# Side-chain choices for a minibinder against a LAGLIDADG domain protein

A methionine projects from a strand at the centre of this site, offering a flexible, nonpolar side chain for aromatic rings to gather around. It belongs to the target, a bacterial homing endonuclease LAGLIDADG domain-containing protein.

Target sequence: MIMWTVVYMAQSKDVANQLQELLSNEGILVKLRPISKNHENNDNYFEVLVPEAEVEEAHSVIIETGY

Starting minibinder, 94 residues: SNNLKEQFNRFKGYLRAQAKKYGGKLRKVIHKMIFLIEFLQAIQAAAKGPDPKLDAKFDALFAEFLKAYKQYLKLLKSEKARHKAARAAGLPPQ

Computed backbone of the complex, before any changes:
């Protein structure tokens, strides 16, 4: 059972997809989960999640890339 | 929805744990994030579908939260670097 932890909250799907690709290229398993502000399914905001064991590495990659 | 409430609640739980672990400016930024998340949750709870006024408030608060989160990551990186250096020198963690 993987414990998923949020490592970033993206302001757009494009940013979420870029982070997913970046982290996956570093060998980090990634899950995206939409955030809805008004109970509608929309694609405005996304949580970027990684396994708990990968959180520190994911944070380092995000910071070094400049997100 | 139930999933939306749980998403922010889980992240607040993470932030509360981090606030117990760290102090100073890092803890202050963590508490600011928790405060902003609680406003985001209040807007979600008040919303009954699309609402331009509530949506605009959510977007503005999310931008402030993201700004605080980026500050948090920078401070966290610095704090971890200091802890690693202190441990290598045989000093207690901060």
């Amino acid at each position: 059972m993987i414990m998923w932890t949020v490592v970033y909250m993206a302001q757009s799907k494009d940013v979420a997809n870029q982070l997913q690709e970046l982290l996956s290229n570093e060998g980090i398993l990634v899950k995206l989960r939409p955030i809805s502000k008004n109970h509608e399914n929309n694609d405005n905001y996304f949580e970027v999640l990684v396994p708990e064991a990968e959180v520190e590495e994911a944070h380092s990659v995000i910071i070094e890339t400049g997100y | 929805s139930n999933n939306l409430k749980e998403q922010f609640n889980r992240f607040k739980g993470y932030l509360r744990a981090q606030a117990k672990k760290y102090g100073g400016k890092l803890r202050k930024v963590i508490h600011k994030m928790i405060f902003l998340i609680e406003f985001l949750q209040a807007i979600q709870a008040a919303a009954k579908g699309p609402d331009p006024k509530l949506d605009a408030k959510f977007d503005a608060l999310f931008a402030e939260f993201l700004k605080a989160y980026k500050q948090y990551l920078k401070l966290l990186k610095s704090e971890k670097a200091r802890h690693k250096a202190a441990r290598a020198a045989g000093l207690p963690p901060q």

Every verdict on binding comes from evaluating a modelled interface, so structures and outcomes alike are computed, not measured.

The binder's third helix runs from a target loop carrying K37 and N38, across the strand bearing M9, to a target helix carrying H59 and I63. Each candidate makes one replacement in the parent sequence, the best binder so far.

## 1. L73H

L73H ranks far lower than the parent sequence. In helix 3, the binder's leucine rests against target H59 and I63, whereas the histidine candidate cannot be placed reliably. A polar ring probably suits this largely nonpolar contact poorly, and L73 stays.

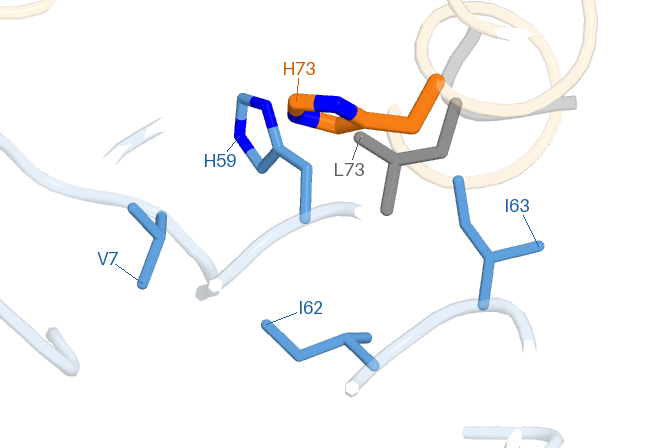
L73H laid onto the parent's pose, with the old side chain gray, the new one orange, and target V7, H59, I62 and I63 blue. These views use one predicted model apiece and draw its polar contacts as dashes; the text counts only contacts that most of the models share.

## 2. D55E

Predicted binding is weaker with D55E, so it is dropped. The helix 3 aspartate lies against target K37 and hydrogen-bonds to N38. Glutamate keeps that bond but leaves K37, and binder G49 loses its backbone bond to N38. The extra methylene may shift the target loop.

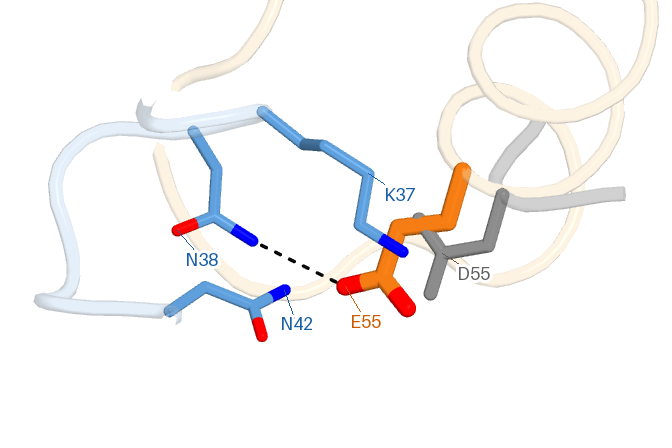
D55E beside target K37, N38 and N42.

## 3. F62L

F62L is predicted to bind much worse. Midway along helix 3, the binder's ring meets target M9 and Y45, and with leucine no dependable complex emerges. Leucine is also hydrophobic, which suggests that the size or flat face of phenylalanine matters. F62 stays.

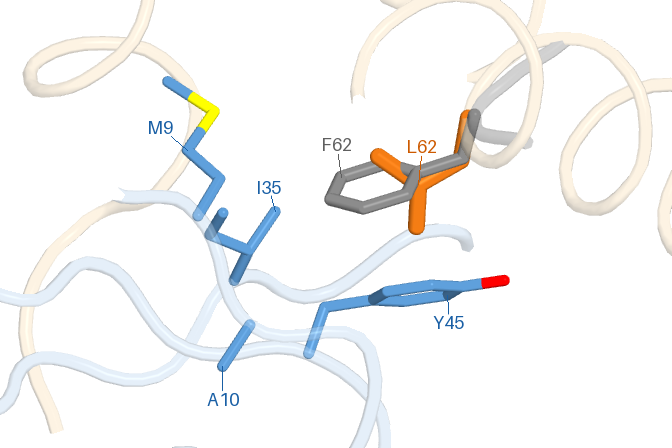
F62L overlaid on the parent's pose, with target M9, A10, I35 and Y45.

## 4. Y69W

Y69W leaves predicted binding essentially unchanged and is not adopted. The helix 3 tyrosine touches target V7 and Y8, and hydrogen-bonds to the V7 backbone and H59. Tryptophan retains only the packing, while binder Y14 gains contact with target T5. Either those bonds contribute little or the new packing offsets their loss.

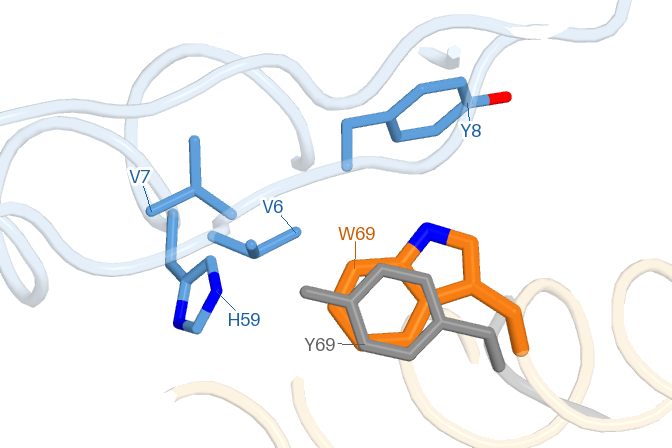
Y69W among target V6, V7, Y8 and H59.

## 5. G49L

G49L is computed to be highly unfavorable, so glycine remains. This binder loop residue forms a backbone-to-backbone hydrogen bond with target N38, but the leucine candidate has no convincing placement. The close approach may require glycine's small size or backbone freedom.

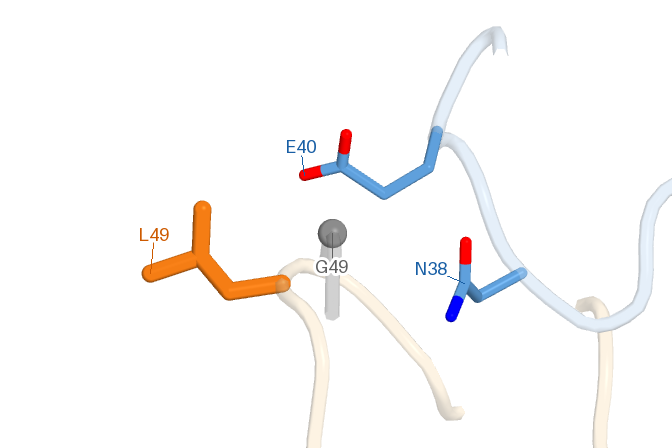
G49L near target N38 and E40.

## 6. Q7L

With Q7L, predicted binding is sharply reduced. Near the binder's N terminus, glutamine lies against target R33 and E47 and hydrogen-bonds to E47 and the P34 backbone. Leucine's side chain cannot form such bonds, which may explain why its binding mode is uncertain. Q7 is kept.

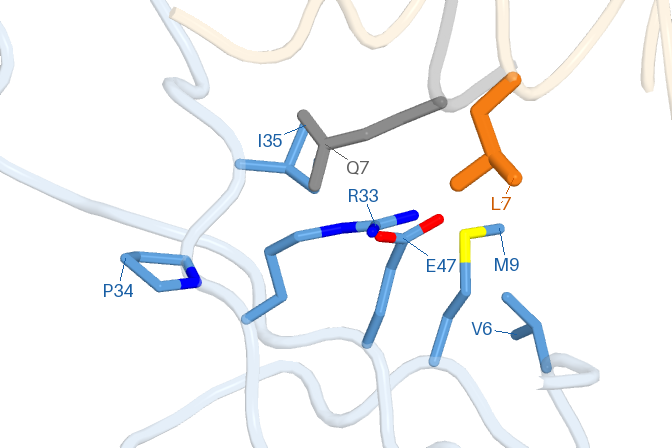
Q7L with target R33, P34, I35 and E47.

## 7. F65K

The F65K candidate ranks lower and is set aside. Both side chains reach target M9 from helix 3, but a charged lysine is probably a poorer partner for methionine. Hydrogen bonds also disappear elsewhere, from binder S1, Q7 and G49 to target H39, E47 and N38, respectively.

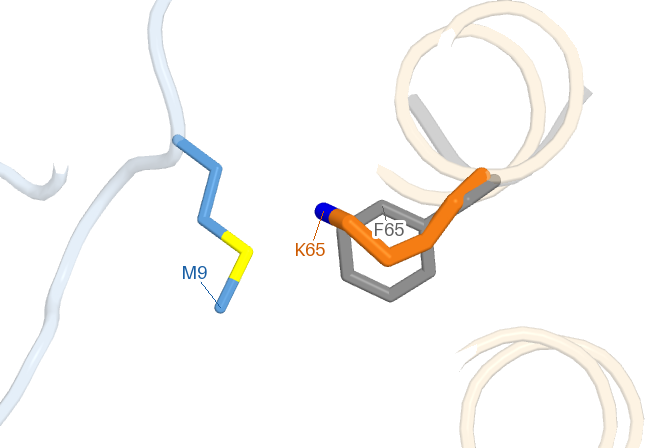
F65K next to target M9.

## 8. D59W

D59W makes predicted binding far weaker. The helix 3 aspartate forms a salt bridge with target K37 and a hydrogen bond with Y45. Tryptophan yields no trustworthy arrangement, plausibly because it removes the charge and adds bulk. The parent sequence keeps D59.

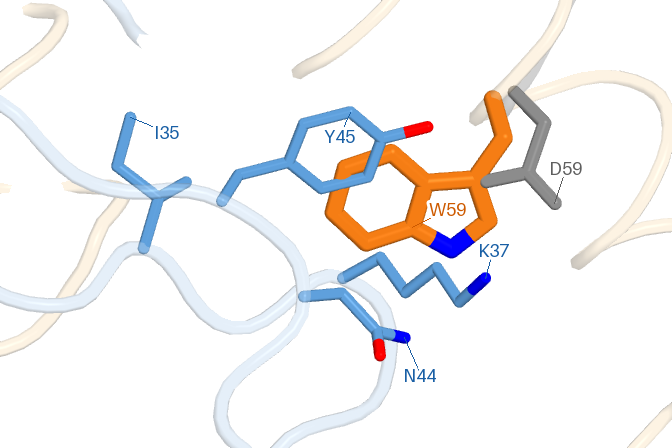
D59W superimposed on the parent's pose, with target I35, K37, N44 and Y45.

## 9. R10D

R10D ranks about level with the parent sequence, which retains arginine. In helix 1, R10 sits near the likewise positive target R33, and aspartate only grazes that residue. Binder Q7 trades its R33 contact and E47 bond for contact with target I35 and a bond to the S36 backbone, while binder S1 loses its bond to target H39. These shifts may cancel any relief from repulsion.

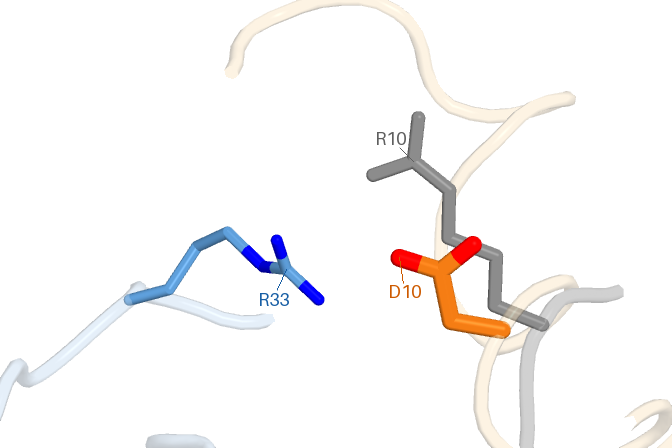
R10D alongside target R33.

## 10. F58V

F58V is predicted to bind far worse and is discarded. The helix 3 phenylalanine leans on target K37 and Y45, whereas valine leaves the complex unresolved. Its short, branched side chain probably cannot span the same space.

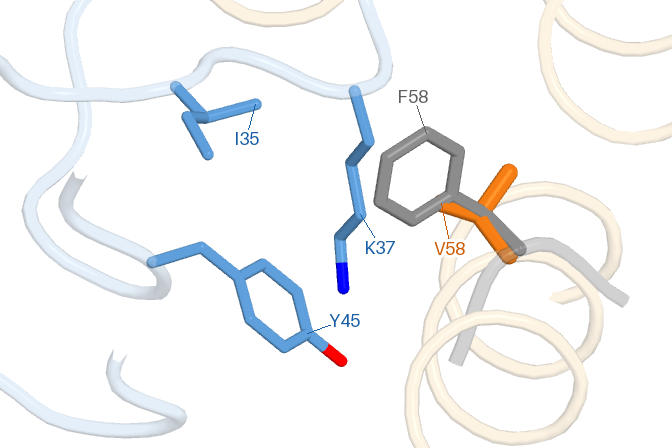
F58V placed on the parent's pose, with target I35, K37 and Y45.

## 11. D59Y

D59Y ranks much lower, and aspartate stays. No reliable model shows what replaces its bonds to target K37 and Y45. As with tryptophan, a large neutral ring seems a poor substitute for a compact carboxylate, even with a hydroxyl attached.

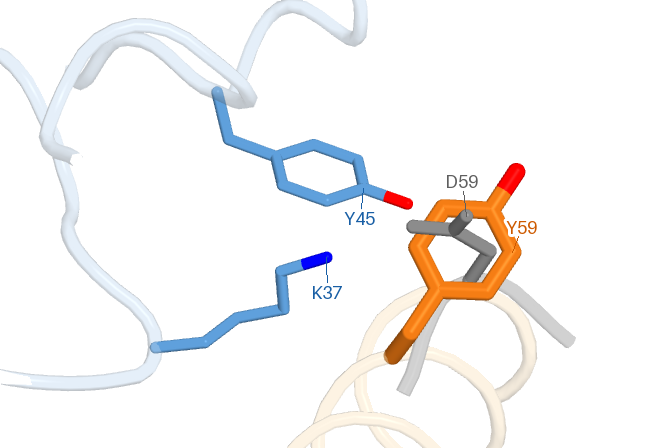
D59Y beside target K37 and Y45.

## 12. F58Y

Predicted binding is greatly reduced by F58Y, so F58 remains. Tyrosine adds only a hydroxyl to the ring that meets target K37 and Y45, yet the binder's placement becomes doubtful. There may be no room or bonding partner for that group.

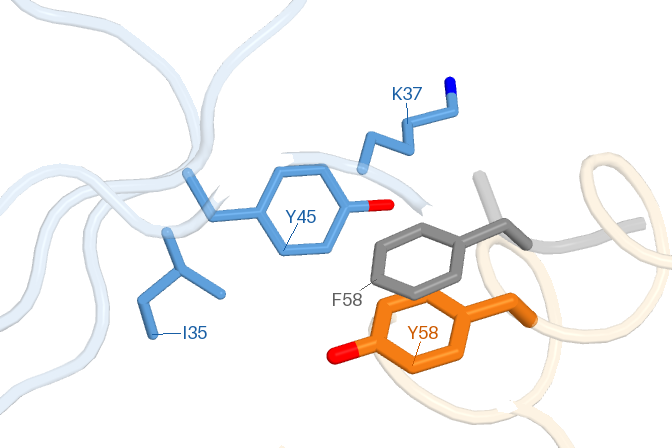
F58Y with target I35, K37 and Y45.

## 13. F62S

F62S is computed to be strongly unfavorable and is not kept. Serine removes the ring that covers target M9 and Y45, and no credible complex results. Together with leucine, it suggests a need for a broad aromatic surface here.

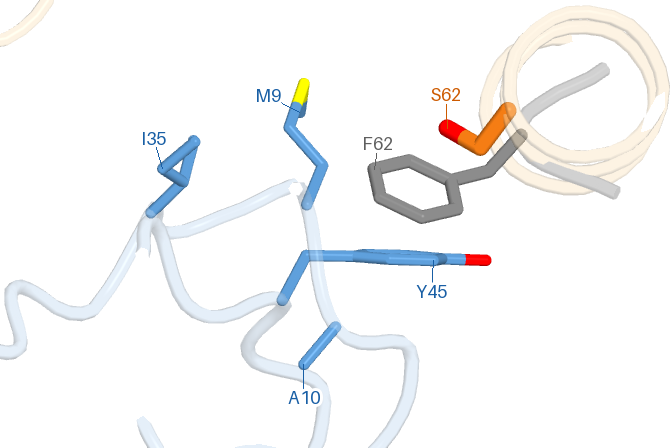
F62S among target M9, A10, I35 and Y45.

## 14. L73V

L73V is predicted to bind worse, leaving leucine in place. Valine still touches target H59 and I63, and binder Y14 and K70 gain contacts with target T5 and Y8, respectively. However, binder S1 loses its bond to target H39, and Q7 loses its R33 contact and E47 bond. The shorter side chain may shift the binder, although it is tolerated better than polar histidine.

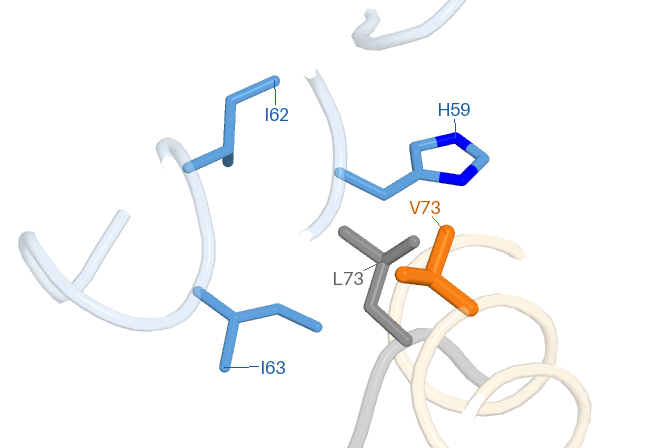
L73V facing target H59, I62 and I63.

## 15. F58Q

The F58Q candidate ranks far lower and is dropped. With an amide replacing the ring against target K37 and Y45, the bound arrangement is unclear. Valine, tyrosine and glutamine together imply that both the shape and the nonpolar character of F58 matter.

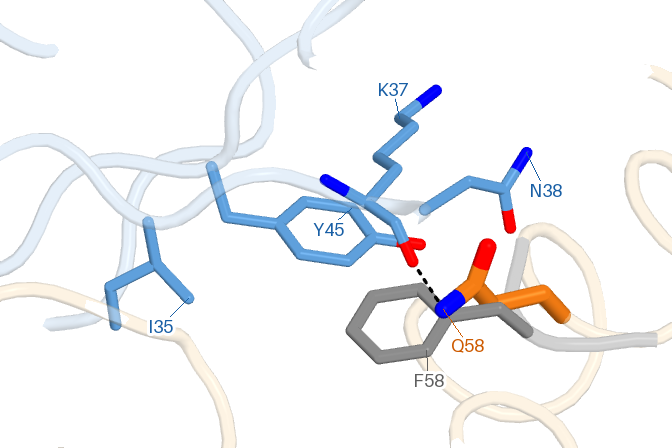
F58Q near target I35, K37, N38 and Y45.

## 16. L66Y

Predicted binding is much weaker with L66Y, so leucine is retained. From helix 3, it fits against target Y8 and Q11. Tyrosine may be too long and rigid for this space, though its modelled complex is too uncertain to confirm crowding.

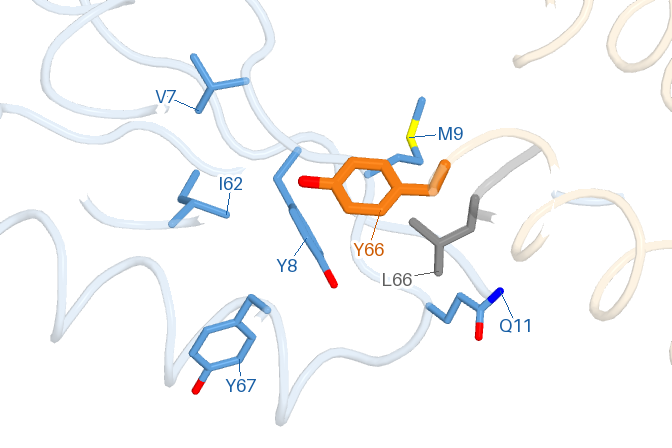
L66Y with target Y8, M9, Q11 and Y67.

## 17. Y69Q

Y69Q is predicted to bind far better and becomes the parent sequence. Glutamine gives up tyrosine's contacts with target V7 and H59, stays against Y8, and hydrogen-bonds to the M9 backbone. Binder F8, Y14 and F58 gain contacts with target E47, V55 and I35, respectively, although binder S1 loses its bond to H39. Slimmer than tyrosine or tryptophan, glutamine may let the binder settle closer while satisfying a backbone group of the strand.

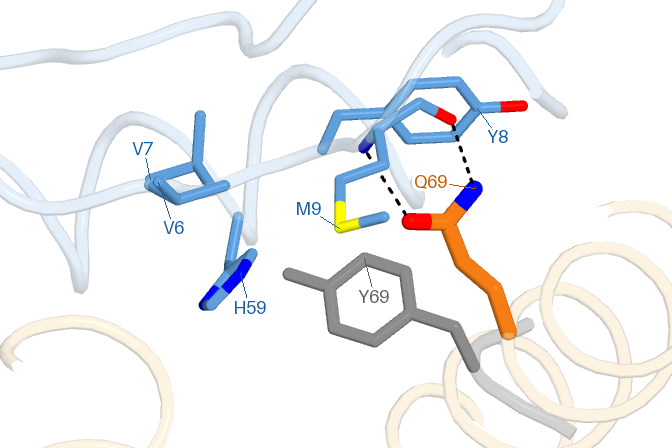
Y69Q beside target V7, Y8, M9 and H59.

## 18. Y14M

Added to the parent sequence carrying Q69, Y14M improves predicted binding and is carried forward. The helix 1 tyrosine touches target T5, V55 and H59, and hydrogen-bonds to H59. Methionine keeps only the packing against V55 and H59. Binder Y72 now bonds to H59, and binder R10 gains hydrogen bonds involving backbone atoms with target W4 and T5. The flexible side chain may make room for these neighbours.

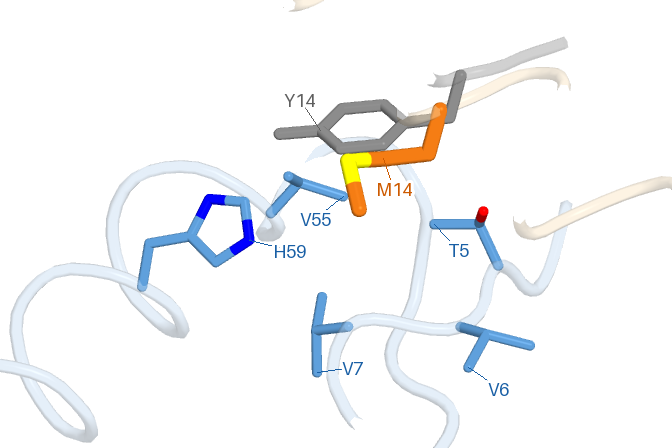
Y14M with target T5, V55 and H59.

## What the target favors

The best design combines Y69Q and Y14M. It ranks far higher than the start, and its interface is predicted with confidence.

Final sequence: SNNLKEQFNRFKGMLRAQAKKYGGKLRKVIHKMIFLIEFLQAIQAAAKGPDPKLDAKFDALFAEFLKAQKQYLKLLKSEKARHKAARAAGLPPQ

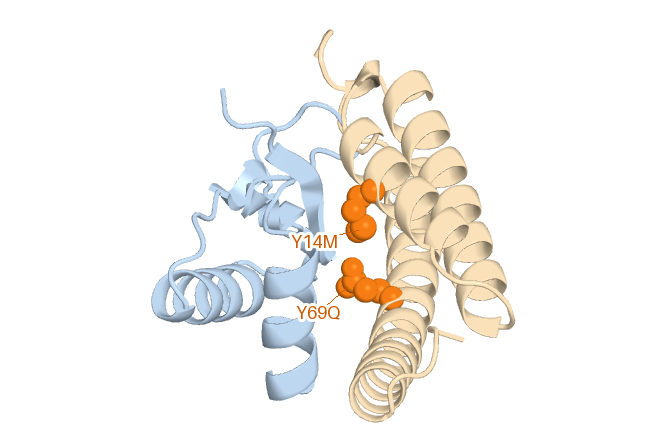
The final complex, with the target pale blue, the binder pale orange, and binder M14 and Q69 as orange spheres.

The predictions favor a phenylalanine core, with binder F58 against target I35, K37 and Y45, and binder F62 and F65 around target M9. Binder F8 and F11 also meet that methionine but are untested. Every replacement tried in this core ranks lower, including the conservative F58Y and F62L.

Around the target loop, they favor short acidic side chains at binder positions 55 and 59, glycine at 49, and glutamine at 7. Longer or more hydrophobic replacements there are best avoided, while reversing the charge at position 10 brings no predicted gain.

Toward the target's strand and helix, they favor leucine at binder positions 66 and 73, a glutamine at 69 that reaches the target M9 backbone, and a methionine at 14 against target V55 and H59. At each of these positions, the rings examined rank below a flexible side chain of suitable length.